# Nanobody variants against a DUF1508 domain-containing protein

The target is a DUF1508 domain-containing protein from Betaproteobacteria.

Target sequence: MSASFQLKKSVDGQFYFSLRAADGLSVLRSETYTTLASARNGIESVRKNAGTESRYAFEKSANGKSYFNLKAANGQIIGSSPLYADPNGAKQAADTVRHHAATAPVHDA

Starting nanobody: QLQLVESGGGLVQAGGSMRLSCAASRNIEDYEMGWHRQAPGKQRELVAKIRDDRTNYADSVKGRFTISRDNTKNTVYLQMNSLKVEDTAVYYCAATDLNTWDMYWGQGTQVTVSS

Co-folded model of the target and the binder:
């Protein structure tokens, strides 16, 4: 099975999602949202933006690990990757999002 | 596993200030750290979170609360100024492992704001 969105509810009642690659590892996690509808809109924003290379901002963490932020057209961060020990991990995660997010199904967790 | 211990809570008069601390049992550089609170009869809610140099605050505390961290001491802080009775809650430290996205919680510290 290819990548899928996992829609989740946190202990504080807020909603968020992750994009899980075919190997079961998450490659993108959203901000939190106060409503389920907003989280679903966040998934659609990822689908809309995932194909645009300029929406990916590759970053270094405070201890030098690599990750990316995916941004909407207005510059808001709609999701972030995990930290990776080297830049190739972040690039591979971004490739997964770029190639699969537009068509990935949504699973309620 | 990561353990989180909050301290600094107590009784404070409205308009006053208080600083909460959260000591982590290991290095926190790869974590998003945050403070949540739960008032009596309400759901736990996010108050503030910090990742690297980026911070986010609940609208109800913007301008009054400041989250900060000291990675050399494995400690995160919440400076609470201009306290209101409605800030009364149990405050919980939370950590999200940025490698795995596992979450860890402290036991909480009570903050009571009297008028």
């Amino acid at each position: 099975m290819s990548a899928s969105f996992q829609l989740k509810k946190s202990v504080d009642g807020q909603f968020y999602f992750s994009l899980r690659a075919a190997d079961g590892l998450s490659v993108l996690r959203s901000e939190t949202y106060t409503t389920l509808a907003s989280a679903r809109n966040g998934i659609e924003s990822v689908r809309k933006n995932a194909g645009t290379e300029s929406r990916y901002a590759f970053e270094k963490s405070a201890n030098g690990k690599s990750y990316f932020n995916l941004k909407a057209a207005n510059g808001q961060i709609i999701g972030s990757s995990p930290l990776y020990a080297d830049p190739n991990g972040a690039k591979q995660a971004a490739d997964t999002v770029r190639h699969h997010a537009a068509t990935a199904p949504v699973h309620d967790a | 596993q990561l353990q989180l211990v909050e301290s600094g809570g107590g009784l404070v008069q409205a308009g006053g200030s208080m600083r909460l601390s959260c000591a982590a049992s290991r290095n926190i550089e790869d974590y998003e750290m945050g403070w949540h609170r739960q008032a009596p009869g309400k759901q736990r809610e996010l108050v503030a979170k910090i990742r690297d140099d980026r911070t986010n605050y609940a609208d109800s505390v913007k301008g009054r609360f400041t989250i900060s961290r000291d990675n050399t001491k494995n400690t995160v802080y919440l400076q609470m100024n201009s306290l209101k009775v409605e800030d009364t809650a149990v405050y919980y430290c939370a950590a999200t492992d940025l490698n795995t996205w596992d979450m860890y919680w402290g036991q909480g510290t009570q903050v009571t704001v009297s008028s």

No experiment stands behind these structures or binding outcomes; all are computed predictions.

1. Problem: Does p.Glu29Ile, in the binder's CDR1 (each chain is numbered sequentially), improve on the starting design? Solution: Yes, computed binding goes up. Glu29 rests against target Asn63, whereas Ile29 also reaches target Ala62, whose methyl group plausibly suits a nonpolar neighbor. Although binder Asp30 loses its hydrogen bond to target Asn63, this variant becomes the current lead.

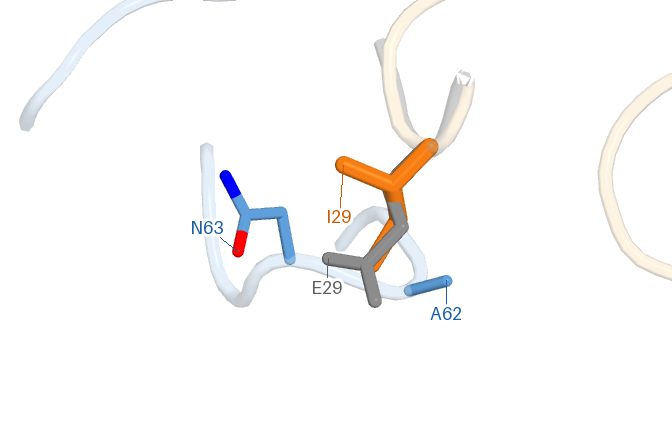
The p.Glu29Ile change beside target Ala62 and Asn63, with the old side chain gray, the new one orange and target residues blue. These views use one predicted model apiece and draw its polar contacts as dashes; the discussion ignores those that don't recur across predictions.

2. Problem: How do p.Asp30Thr, p.Arg51His and p.Trp101Tyr, one in each CDR, fare together? Solution: The calculation strongly disfavors them, and the current lead stays. There, Asp30 forms a salt bridge with target Lys65, Arg51 only grazes the target, and Trp101 covers target Ser26, Leu28, Arg29, Ser81 and Pro82. The variant cannot be placed reliably, and no single change can be blamed.

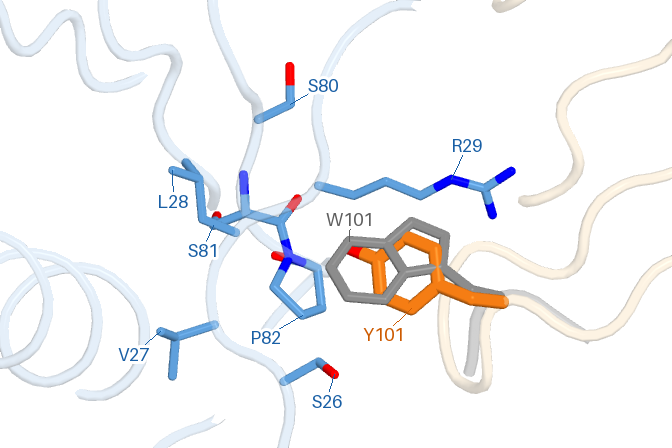
The p.Trp101Tyr change, overlaid on the earlier design's pose, near target Ser26, Arg29 and Pro82.

3. Problem: What does p.Asp30Leu do in CDR1? Solution: Computed binding falls sharply, so Asp30 stays. Aspartate touches target Leu83 and pairs with the positive charge of target Lys65. Leucine is similarly branched but uncharged, which may be why the model finds no convincing complex.

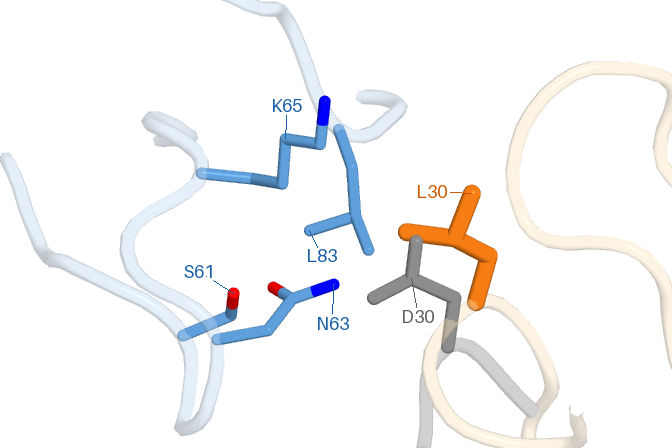
The p.Asp30Leu change with target Asn63, Lys65 and Leu83.

4. Problem: How does p.Asp52Tyr, in CDR2, compare with the current lead? Solution: It is far inferior by the score and is dropped. Asp52 only brushes target Ser61, Ala62 and Tyr67, and the variant's placement is uncertain, so contacts do not explain the loss. A bulky ring may fit poorly, or the negative charge may matter.

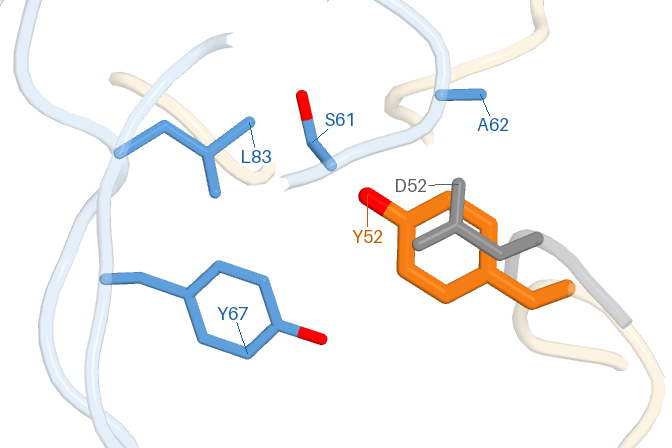
The p.Asp52Tyr change near target Ser61, Ala62 and Tyr67.

5. Problem: What follows from p.Trp101Asp in CDR3? Solution: The variant is much less likely to bind, by the model, and is set aside. Aspartate could in principle pair with target Arg29, but no dependable arrangement emerges. A small charged group probably cannot replace the broad ring lying against target Arg29, Pro82 and their neighbors.

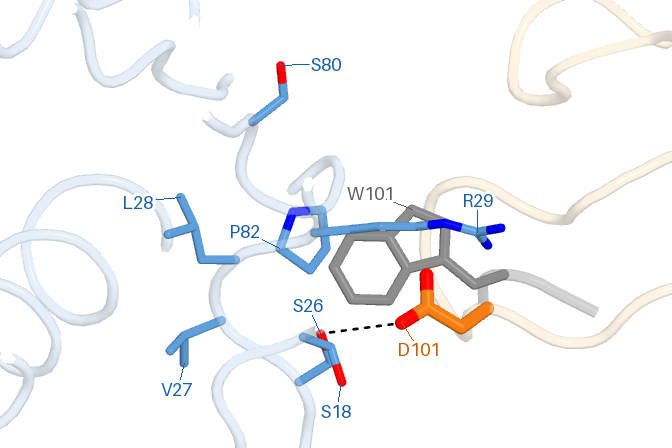
The p.Trp101Asp change among target Ser26, Leu28, Arg29 and Pro82.

6. Problem: Does p.Lys49His, in CDR2, improve on the current lead? Solution: No, computed binding goes down, and Lys49 stays. Its salt bridge with target Glu31 dwindles to a faint contact, presumably because histidine is shorter and mostly neutral. Binder Asp30 also loses its packing against target Lys65.

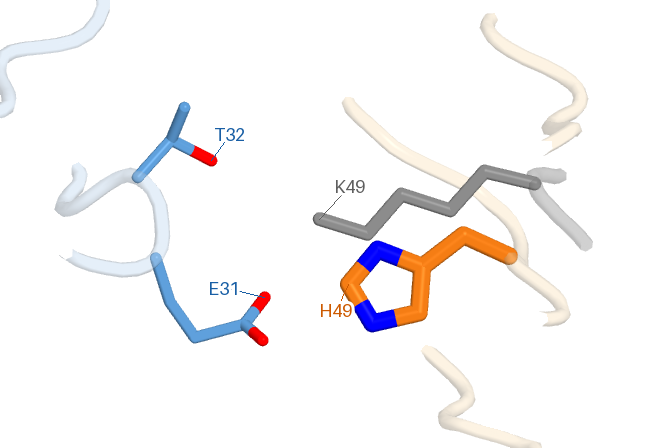
The p.Lys49His change beside target Glu31 and Thr32.

7. Problem: What happens when CDR2 takes p.Lys49Tyr, p.Arg51His and p.Asp52Ile at once? Solution: The variant is far inferior by the score, and none is kept. Tyrosine cannot reproduce the salt bridge from Lys49 to target Glu31, while Arg51 and Asp52 have only light contacts to lose, including target Tyr67. With three charged residues replaced and no trustworthy structure, the causes cannot be separated.

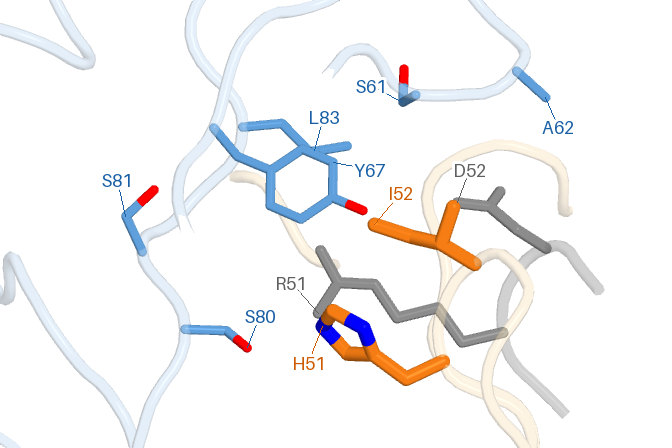
The p.Asp52Ile and p.Arg51His changes near target Ala62, Tyr67 and Leu83.

8. Problem: How does the calculation treat p.Leu98Phe in CDR3? Solution: It strongly disfavors the change, so Leu98 remains. Leucine nestles against target Leu83, and their backbones share a hydrogen bond. Phenylalanine is also hydrophobic, but its larger, rigid ring may disturb that close approach; the modelled complex is too uncertain to confirm this.

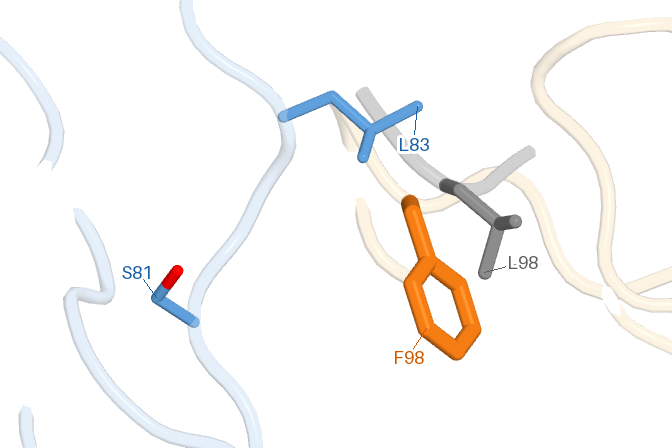
The p.Leu98Phe change with target Ser81 and Leu83.

9. Problem: Which way does p.Trp101Ile, in CDR3, move computed binding? Solution: It goes down, and the current lead stands. Isoleucine keeps the contact with target Arg29 but gives up target Ser26, Leu28, Ser81 and Pro82. Hydrophobicity alone seems insufficient at a patch that a flat ring can span.

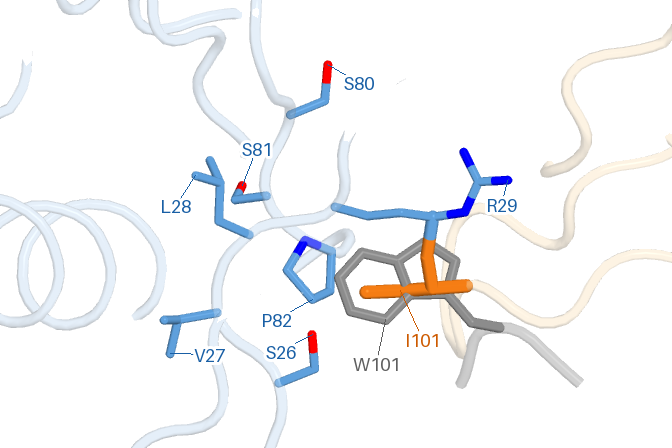
The p.Trp101Ile change among target Ser26, Arg29, Ser81 and Pro82.

10. Problem: What about p.Trp101Pro at the same position? Solution: Computed binding drops steeply, and the change is discarded. The model cannot settle the nanobody on the target. Proline lacks the reach of tryptophan across target Ser26, Arg29 and Pro82, and its constrained backbone may also reshape CDR3.

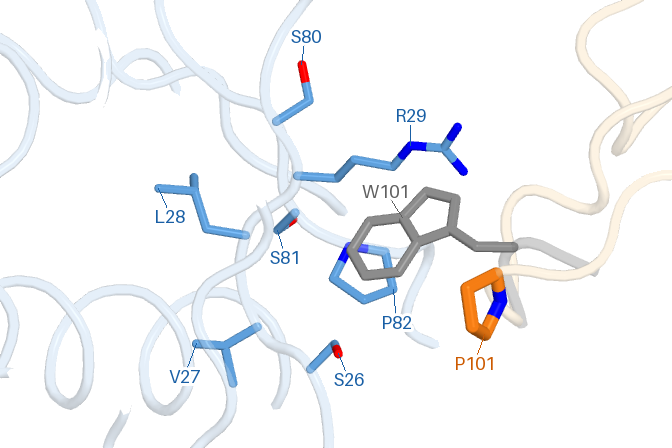
The p.Trp101Pro change, overlaid on the earlier design's pose, near target Ser26, Arg29 and Pro82.

11. Problem: How do p.Ile29Leu, p.Arg54Phe and p.Leu98Phe, spread over the three CDRs, perform? Solution: They are far inferior by the score and are not retained. In the current lead, Ile29 meets target Ala62 and Asn63, Arg54 skims target Tyr67, Asn69 and Ile77, and Leu98 holds target Leu83. The variant has no reliable placement. Variant 8 suggests that p.Leu98Phe could suffice for the loss, leaving the other changes unjudged.

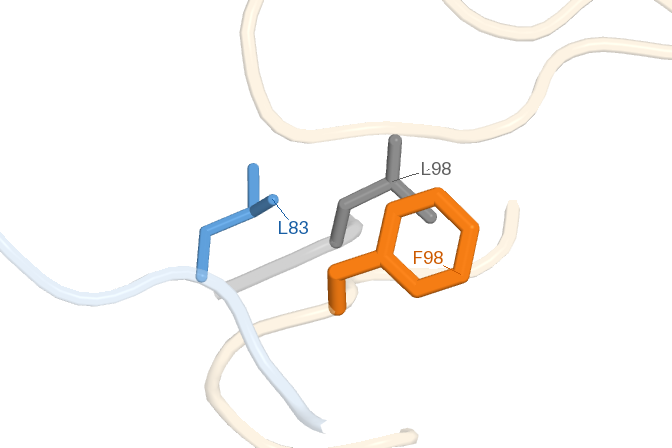
The p.Leu98Phe change beside target Leu83.

12. Problem: What does p.Trp101Phe do in CDR3? Solution: The calculation favors it, and this variant becomes the current lead. Phe101 keeps target Ser26, Arg29 and Pro82, lets go of target Leu28 and Ser81, and adds a hydrogen bond from its own backbone to target Arg29. The smaller ring may seat the loop better while preserving an aromatic face.

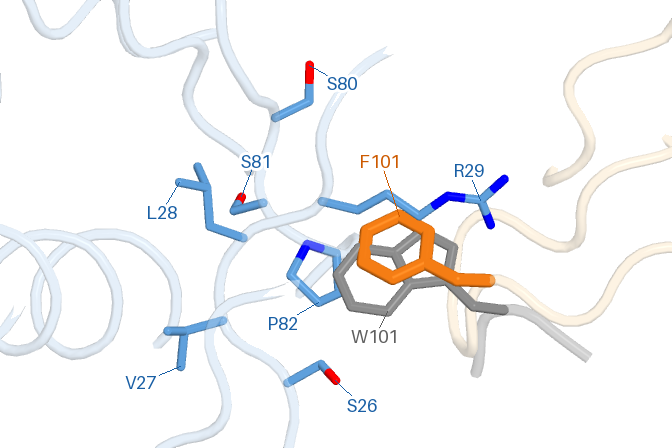
The p.Trp101Phe change among target Ser26, Leu28, Arg29 and Pro82.

13. Problem: Does p.Ile29Arg, in CDR1, improve on the current lead? Solution: No, the variant is less likely to bind, by the model, and Ile29 stays. Arginine touches target Asn63 but misses target Ala62, just as the original glutamate does. Since both charges trail isoleucine, nonpolar packing appears to be what this position rewards.

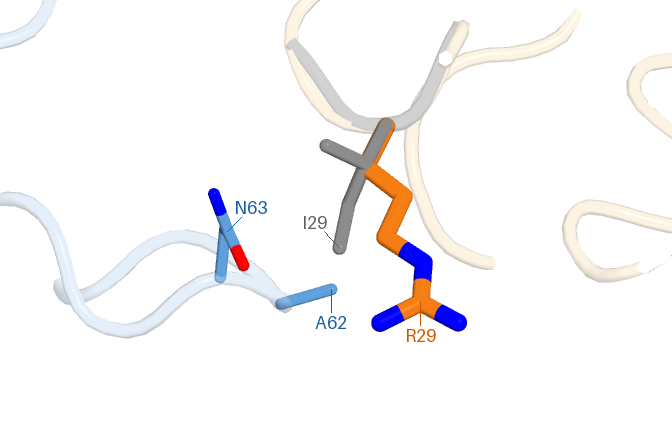
The p.Ile29Arg change beside target Ala62 and Asn63.

14. Problem: What happens when CDR3 takes p.Thr96Leu, p.Asn99Glu and p.Met103Tyr at once? Solution: The variant is superior by the score, and all three enter the current lead. Leu96 lies against target Arg29, which threonine only grazes. Glu99 replaces asparagine's hydrogen bond to target Lys65 with packing and a salt bridge. Tyr103 has no persistent target contact, where methionine brushes target Arg29, and binder Asp30 regains its hydrogen bond to target Asn63. Closer packing and charge pairing plausibly help, but no change is tested alone.

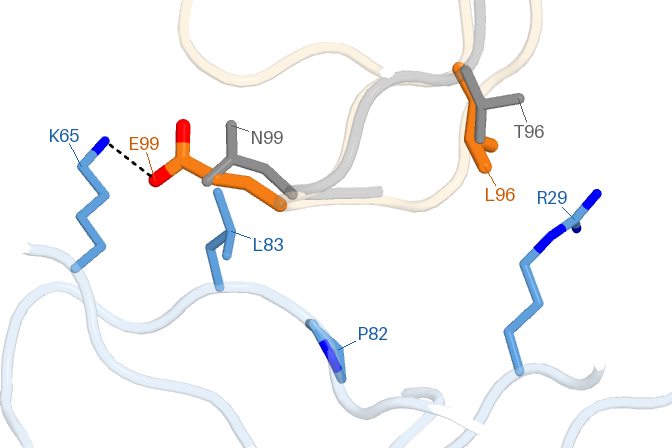
The p.Asn99Glu and p.Thr96Leu changes with target Arg29 and Lys65.

15. Problem: How does p.Phe101Tyr, in CDR3, fare? Solution: The calculation heavily disfavors it, so Phe101 remains. Tyrosine retains target Ser26, Arg29 and Pro82 and gains a hydrogen bond to the backbone of target Ser80. However, it lacks the contact with target Ser81 that Phe101 makes in the current lead, and binder Asp52 loses its present hydrogen bond to the backbone of target Ala62. Accommodating the hydroxyl may shift the binder, so a new hydrogen bond need not be a net gain.

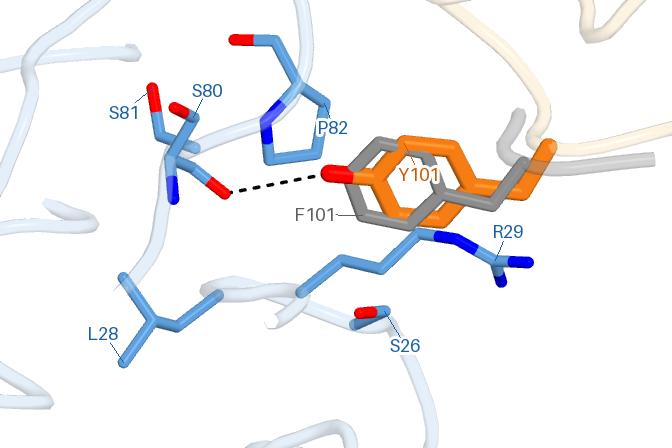
The p.Phe101Tyr change near target Arg29, Ser80, Ser81 and Pro82.

16. Problem: What is the joint effect of p.Asp30Asn, p.Asp52Asn and p.Leu98Tyr, one in each CDR? Solution: Computed binding goes far down, and the current lead holds. No credible complex is predicted. The changes remove the charge that pairs with target Lys65, alter the group bonded to the backbone of target Ala62, and put a ring beside target Leu83. Each might contribute, but their shares are unknown.

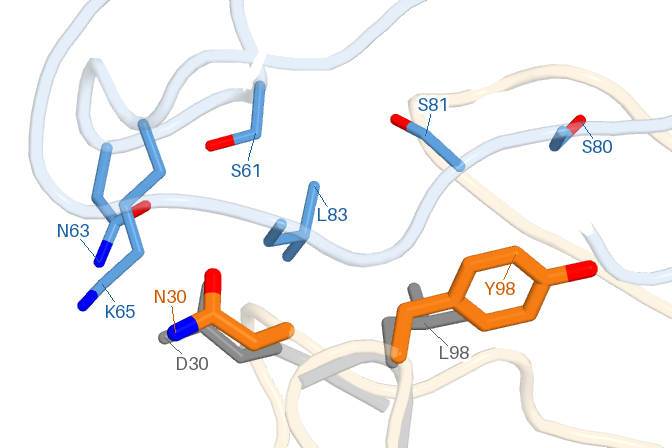
The p.Asp30Asn and p.Leu98Tyr changes with target Asn63, Lys65 and Leu83.

17. Problem: How does p.Asp30Leu, in CDR1, fare now that the binder carries Glu99? Solution: It is far inferior by the score and is rejected. Leucine still touches target Lys65 and Leu83, but forfeits the salt bridge to the former and the hydrogen bond to target Asn63. Binder Glu99 also loses its packing against that lysine. The second acid apparently cannot stand in for Asp30.

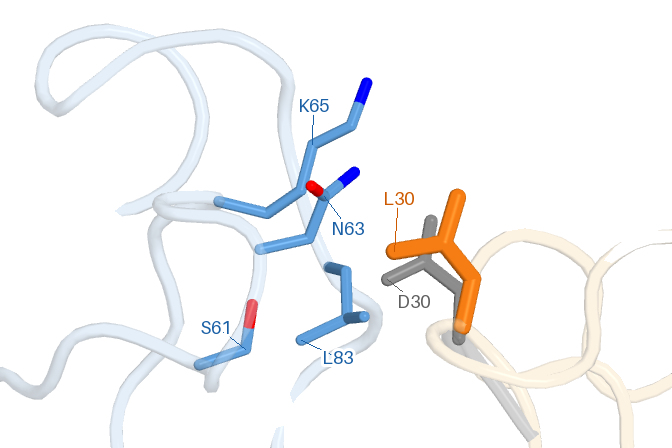
The p.Asp30Leu change near target Ser61, Asn63, Lys65 and Leu83.

The best design overall is variant 14, which is far superior to the start by the score and has a confidently predicted interface. It carries p.Glu29Ile, p.Thr96Leu, p.Asn99Glu, p.Trp101Phe and p.Met103Tyr.

Final nanobody: QLQLVESGGGLVQAGGSMRLSCAASRNIIDYEMGWHRQAPGKQRELVAKIRDDRTNYADSVKGRFTISRDNTKNTVYLQMNSLKVEDTAVYYCAALDLETFDYYWGQGTQVTVSS

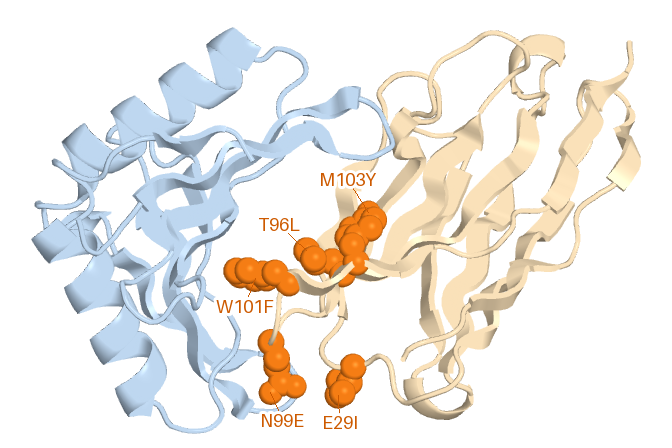
The whole final complex, with the target pale blue, the binder pale orange and side chains that differ from the start as orange spheres.

The predictions favor a binder that meets target Lys65 with acidic side chains, from Asp30 and, on less direct evidence, Glu99. They also favor well-fitted nonpolar groups: Ile29 by target Asn63, Leu98 against target Leu83 with their backbones bonded, and Phe101 across target Ser26, Arg29, Ser81 and Pro82. Binder Leu96 adds packing against target Arg29, though its separate worth is untested.

In CDR2, the predictions favor keeping Asp52, which bonds to the backbone of target Ala62, and Lys49, although its earlier salt bridge with target Glu31 is not among the final contacts. Binder Arg51 and Arg54 meet target Tyr67, framework Gln43 and Arg44 meet target Asp12, and framework Trp105 meets target Val11, but no variant isolates these contacts.

By the model, the things to avoid in the binder are a charge at position 29, loss of the acid at 30, histidine at 49, tyrosine at 52 and an aromatic ring at 98. At 101, tryptophan is second to phenylalanine, while isoleucine is disfavored and tyrosine, aspartate and proline are strongly so.